Substitutions in a nanobody designed against a sliding clamp protein

The target was a bacterial protein containing the central domain of the DNA polymerase III beta sliding clamp. The site consisted of a helical surface and the loops beside it.

Target sequence: MYEIKKAESGEKDFGKALFVCKAILADSIRPFTRVVHVEHIKSGSRLVCTDGHRLHVAEIALKIESGDYEPVVTKGSIILRGPVDGAAFPNWKRIVPQTATEKGIVSLGGSDLGKNEHTCEKMSLAFFSIMGKTGEPVNLRFLDDLPKQDLKVFVQEKRHRALLFRPAGEDEGIYAVIMPIAA

Starting nanobody sequence: QVQLVESGGGLVQAGGSLRLSCAASGRTSGVSAMGWFRQAPGKERESVAAIALKSSITHYADSVKGRFTISRDNSKNTVYLQMNSLKPEDTAVYYCAAFEFDPSRGRITYIYWGQGTQVTVSS

Numbering is sequential along each chain and follows no antibody convention. All structures and outcomes were predicted rather than measured, and real binding may differ.

In the starting model, the binder's CDR2 formed hydrogen bonds to target E121, while CDR3 and several framework residues covered target F127, F128, M131 and L140. Each mutant was compared with the parent sequence, meaning the best design up to that point, and only substitutions that improved on it were carried forward.

The first mutant carried L53S in CDR2, where the leucine backbone had formed a hydrogen bond to target E121. With this substitution, the complex was predicted to form more readily, and the mutant became the parent sequence. The serine only grazed E121, so the contacts did not explain the gain. A small polar residue may simply have suited an exposed loop better.

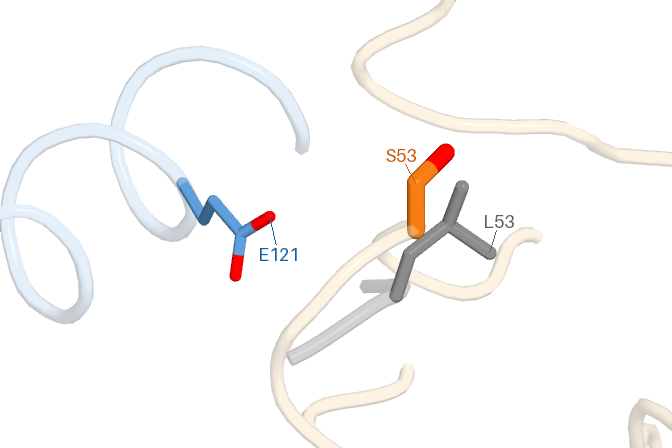
L53S is shown beside target E121, with the old side chain in gray, the new one in orange and the target residue in blue. These views use one predicted model apiece and draw its polar contacts as dashes; the description keeps to bonds found in a majority of the models.

S32D in CDR1 was combined with S53R in CDR2. Both serines had lightly touched target E121, and binder S32 had also brushed target S124. The predicted interaction suffered greatly, and the nanobody could no longer be placed with confidence. An aspartate near E121 might have been repelled, or the long arginine might have crowded the loop, but the two effects could not be separated.

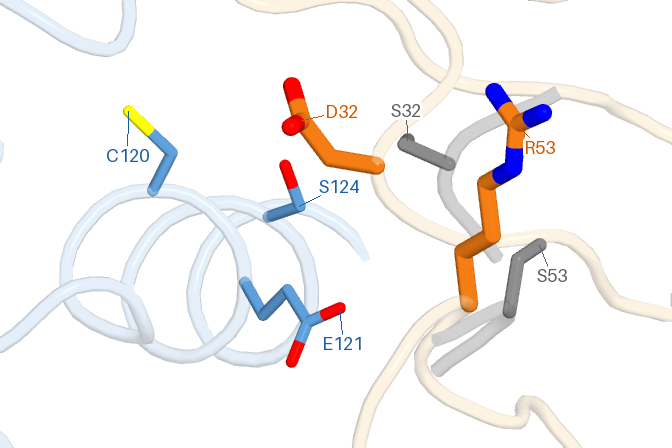
S32D and S53R are shown with target C120, E121 and S124.

D102S changed a CDR3 aspartate that had no lasting contact with the target. Binding was predicted to be poorer. The serine also stayed clear of the target, but a backbone hydrogen bond between binder G106 and target R141 disappeared, as did the packing of binder S47 against target G132 and binder F99 against target M131. The aspartate may have helped to hold CDR3 in shape.

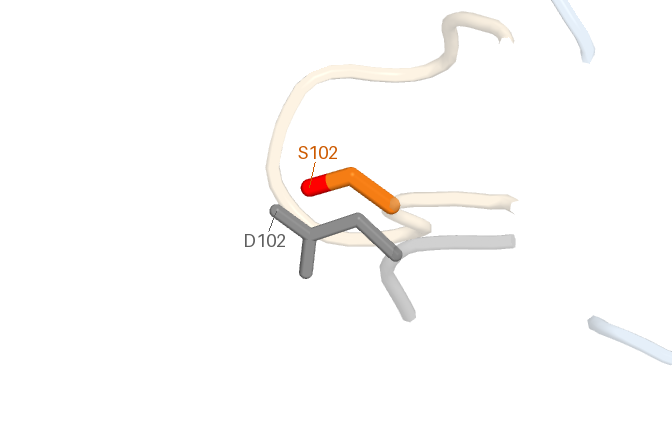
D102S is shown with no target residue near enough to draw.

I51W replaced a CDR2 isoleucine that just reached target L125. The substitution was classed as strongly affinity-reducing in the model, and no reliable arrangement of the complex emerged. This position usually faces the core of a nanobody, so a bulky indole ring could have distorted the base of CDR2.

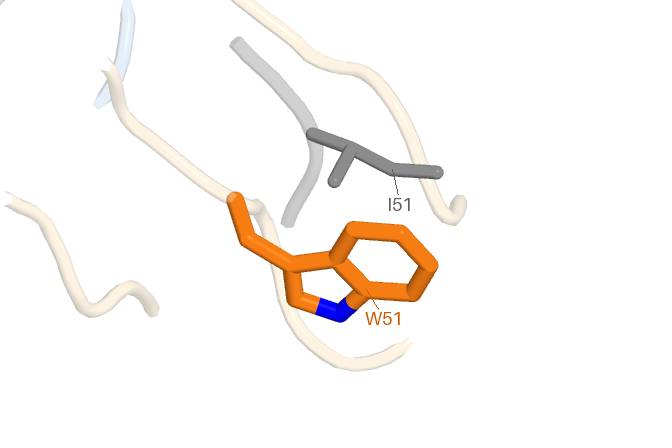
I51W is shown with no target residue in drawing range.

R105G removed a CDR3 side chain that had made glancing contact with target R141. The computed verdict was detrimental. Glycine made no persistent contact, binder F99 shifted from target M131 toward target S124, and binder I108 lost its packing against target F127. The added backbone freedom of glycine may have loosened the loop.

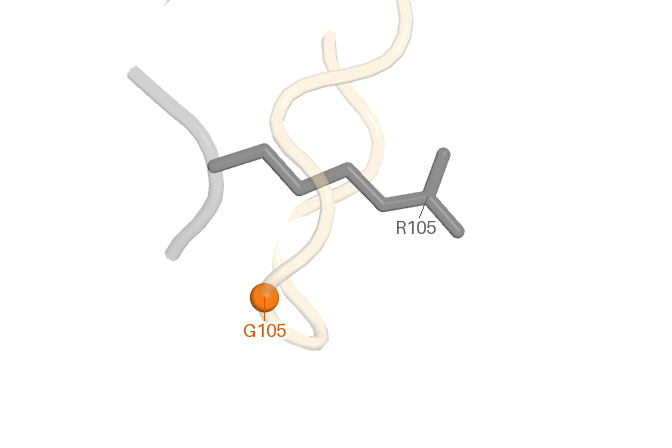
R105G is shown with the old binder laid onto the new pose and no target residue near enough to draw.

R107F and T109Q were made together in CDR3. The arginine had skimmed target L140, and the threonine had no regular partner on the target. Predicted affinity increased, and both substitutions entered the parent sequence. The phenylalanine only brushed target N139, and the glutamine had no steady contact in this model. The contacts thus offered little explanation, and neither substitution could be credited alone.

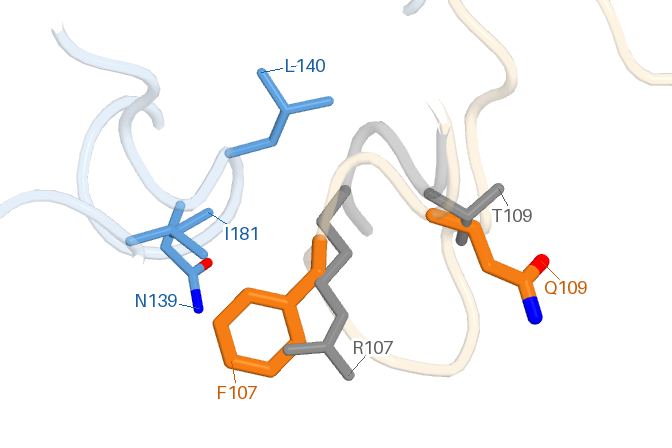
R107F and T109Q are shown with target N139, L140 and I181.

I108V shortened a CDR3 isoleucine that, in the current parent, no longer touched the target consistently. The complex was expected to form about as readily as before, and the parent was kept. Valine made no steady contact either, which suggested that the missing carbon had contributed little.

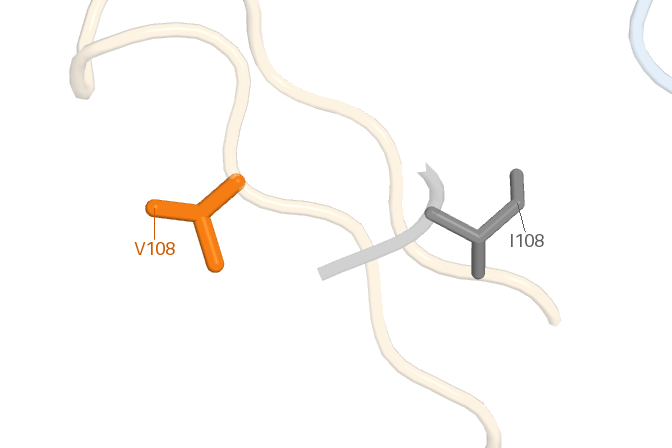
I108V is shown with the old binder superimposed on the new pose and no target residue in drawing range.

F99Y added a hydroxyl group to a CDR3 ring that rested against target F127 and F128. The modelled interaction suffered severely, leaving no dependable binding pose. A buried hydroxyl must give up its water and needs a hydrogen-bond partner in return, and this hydrophobic patch probably offered neither a partner nor the extra room.

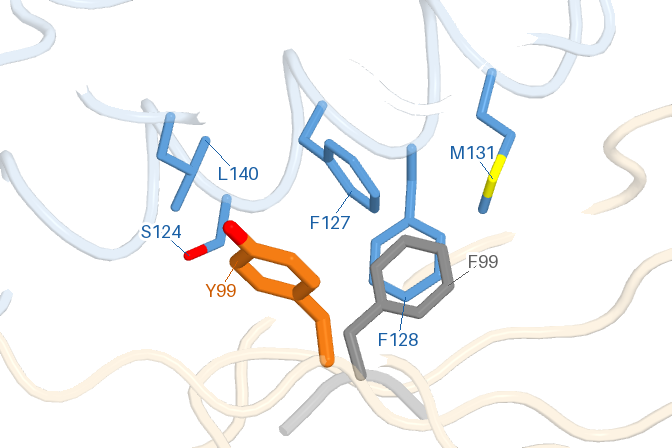
F99Y is shown with target S124, F127, F128, M131 and L140.

A33P in CDR1 was paired with I108V. The alanine had lain against target F128, while the isoleucine had no stable contact. Binding was predicted to be poorer. Proline touched target S124 as well as F128, and valine remained unengaged. Binder S53 gained a hydrogen bond to target E121 and binder I111 reached target P137, but hydrogen bonds from binder S32 to target S124 and from the binder S55 backbone to E121 were lost, along with contact between binder I57 and target K122. Since I108V alone had been neutral, proline was the likelier cause, perhaps through strain on the CDR1 backbone.

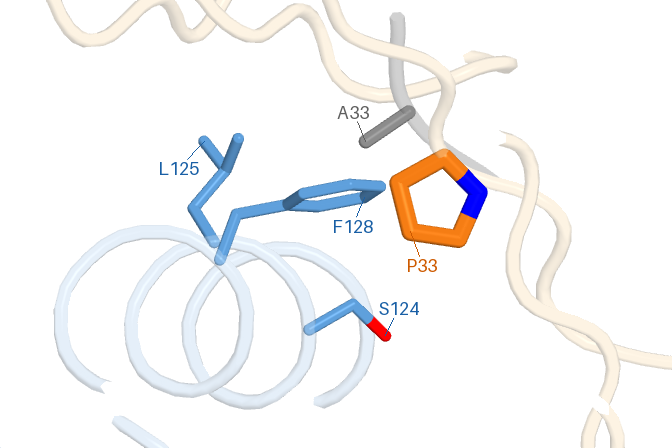
A33P is shown with target S124, L125 and F128.

Another mutant combined F99Y with F107H. In the parent, binder F99 lay against target F127 and F128, and binder F107 grazed target N139. The pair was predicted to be strongly affinity-reducing, and the binder had no well-defined position on the target. F99Y had produced the same result alone, so nothing could be concluded about the histidine.

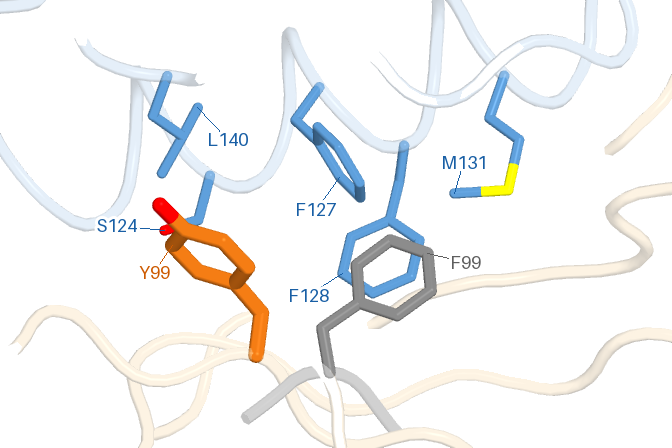
F99Y is shown among target S124, F127, F128, M131 and L140.

S56G in CDR2 was made together with F99L. The serine had no sustained target contact, whereas the phenylalanine met target F127 and F128. The model judged this mutant beneficial, and it became the parent sequence. Glycine remained out of contact, while leucine kept both aromatic partners and added target S124. Leucine is nonpolar like phenylalanine but smaller and more flexible, so it may have fitted a space too tight or too hydrophobic for tyrosine. A contribution from S56G could not be excluded.

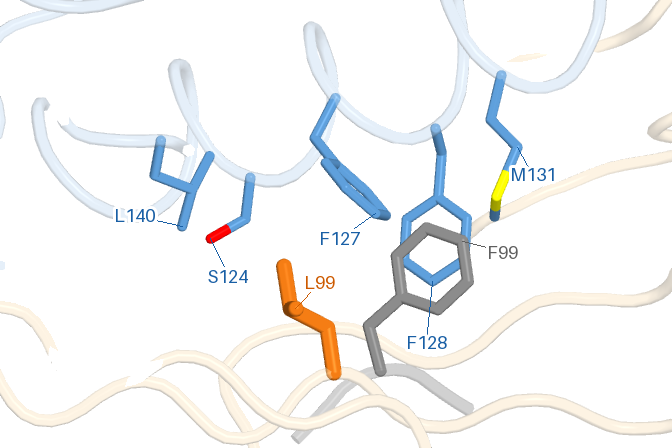
F99L is shown with target S124, F127, F128, M131 and L140.

F101V replaced a CDR3 ring that spanned target L113, C120 and L140. Computed affinity rose relative to the parent, and the substitution was carried forward. Valine retained only L140, but binder A97 now met target F128, and binder F107 exchanged contact with target R141 for target G114. The smaller side chain may have allowed the rest of CDR3 to settle more closely, even though it touched less of the target itself.

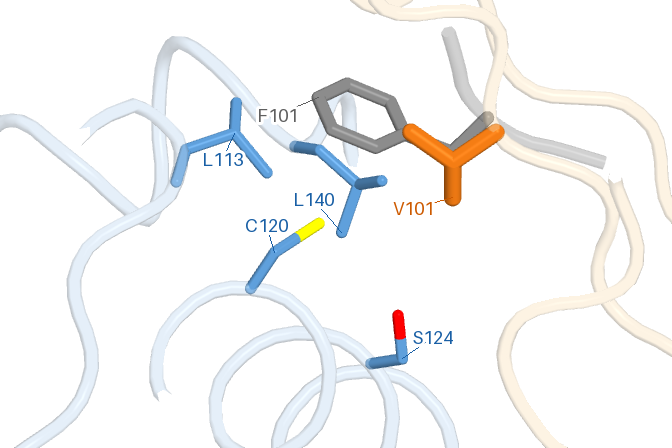
F101V is shown with target L113, C120, S124 and L140.

K54H altered a CDR2 lysine that lay along target E117 and E121, forming a salt bridge with the former and a backbone hydrogen bond with the latter. The complex was predicted to form about as readily, so lysine was retained. Histidine kept the backbone bond, rested against E117 and formed hydrogen bonds to both glutamates. These apparently compensated for the salt bridge.

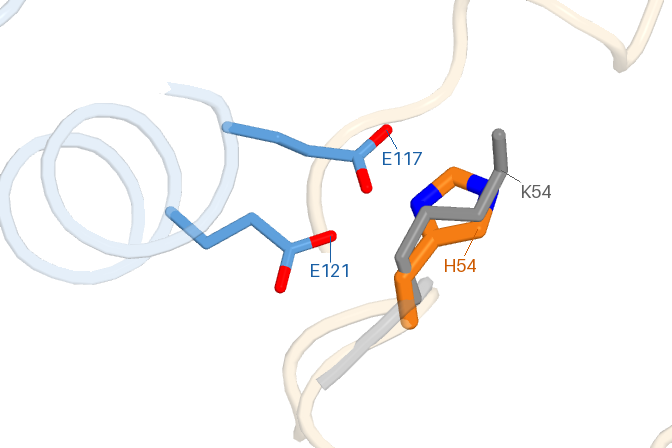
K54H is shown with target E117 and E121.

K54D reversed the charge of the same lysine, the partner of target E117 and E121. The predicted interaction suffered greatly. The backbone hydrogen bond survived, but the salt bridge was gone and the new carboxylate sat close to E121. Binder I57 also lost target H118, and binder F107 moved from target G114 to L140. Because histidine had been tolerated, repulsion between like charges was a better explanation than loss of the salt bridge alone.

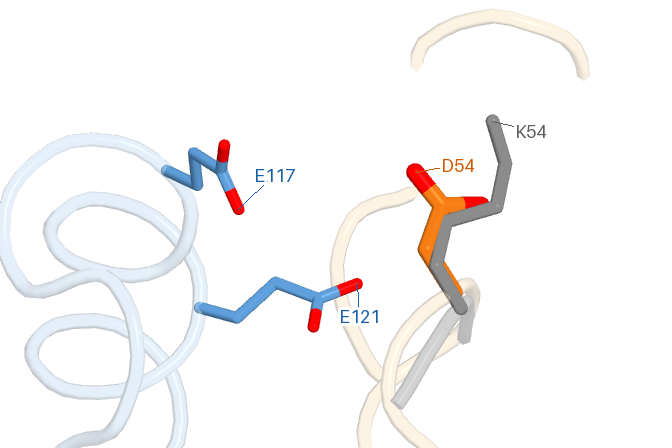
K54D is shown with target E117 and E121.

G35K in CDR1 and A97I in CDR3 enlarged two residues facing target F128, which the glycine had just reached and the alanine had packed against. Binding was expected to be comparable, and the parent stood. Both new side chains contacted F128, and lysine formed a hydrogen bond to its backbone. Binder A52 and H59 gained contact with target L125, but binder F37 and A50 lost F128, and binder I57 lost target H118. The gains and losses seemed to cancel.

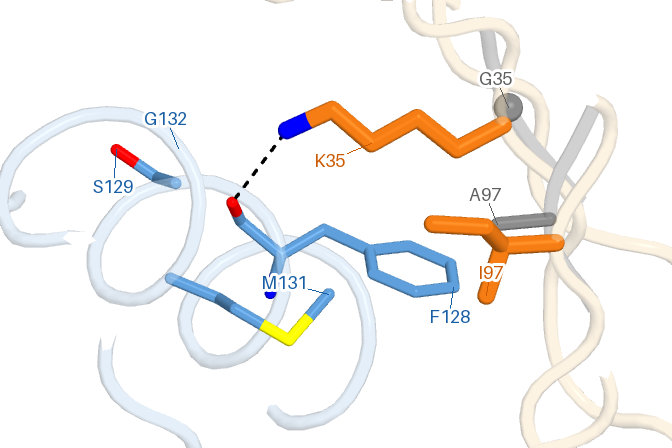
G35K and A97I are shown with target F128, S129, M131 and G132.

S55W replaced a CDR2 serine that was hydrogen-bonded to target E121 through both its backbone and its hydroxyl. The model marked the substitution as strongly affinity-reducing. Tryptophan lay against target E117 and E121 and kept the backbone bond, but the side-chain bond was lost. Binder K54 no longer packed against E117, and binder F107 shifted from target L113 and G114 to C120, L140 and R141. The large ring probably disturbed the fit as well as depriving the glutamate of a polar partner.

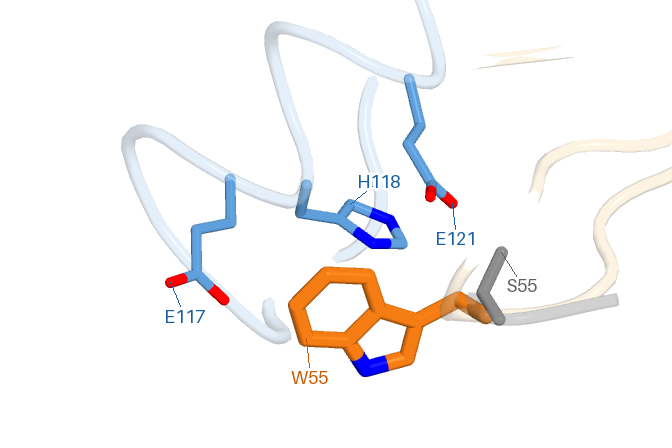
S55W is shown with target E117, H118 and E121.

I111V trimmed a CDR3 isoleucine that contacted target F127 and M131. Predicted affinity was maintained, and the parent was left unchanged. Valine kept F127 but no longer reached M131, suggesting that this particular contact was dispensable.

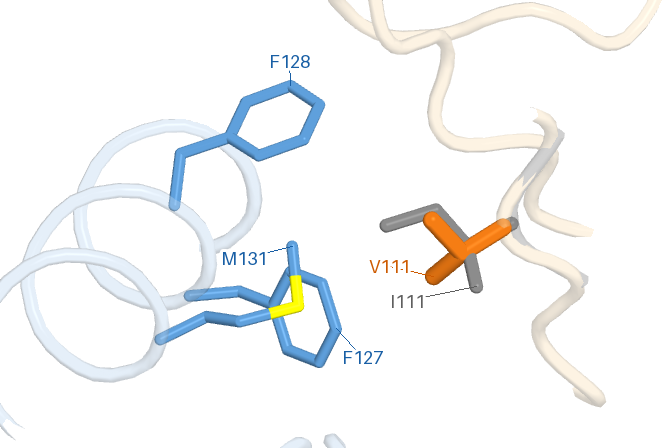
I111V is shown with target F127, F128 and M131.

The best design overall carried L53S, S56G, F99L, F101V, R107F and T109Q. It was predicted to bind far better than the starting nanobody, and its interface was modelled with confidence.

Final sequence: QVQLVESGGGLVQAGGSLRLSCAASGRTSGVSAMGWFRQAPGKERESVAAIASKSGITHYADSVKGRFTISRDNSKNTVYLQMNSLKPEDTAVYYCAALEVDPSRGFIQYIYWGQGTQVTVSS

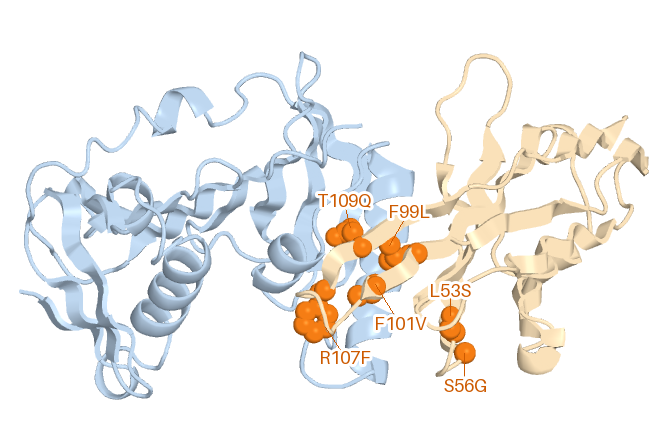
The final complex is shown with the target in pale blue, the binder in pale orange and the side chains that differ from the start as orange spheres.

The predictions favored a binder that covered target F127, F128 and M131 with nonpolar side chains. Binder L99 lay on the two phenylalanines, and A33, F37, A50, A97, I111 and W113 completed the cover. Moderate size appeared to suit CDR3: valine was preferred to phenylalanine at binder position 101 and was tolerated at 111. Nearby, binder F107 met target L113 and G114, and binder Q109 formed hydrogen bonds to the backbone of target V138 and L140 in the final model, although their separate contributions were unknown.

At the acidic patch of target E117 and E121, the predictions favored hydrogen-bond donors. The backbone of binder residues 53 to 55 held E121, with serine preferred at 53 and 55 and either lysine or histidine at 54. The changes to avoid in the binder were a negative charge at 54, tryptophan at 51 or 55, tyrosine at 99, the S32D and S53R pair, and probably proline at 33. Binder D102 and R105 were also best retained, although they made little direct contact with the target.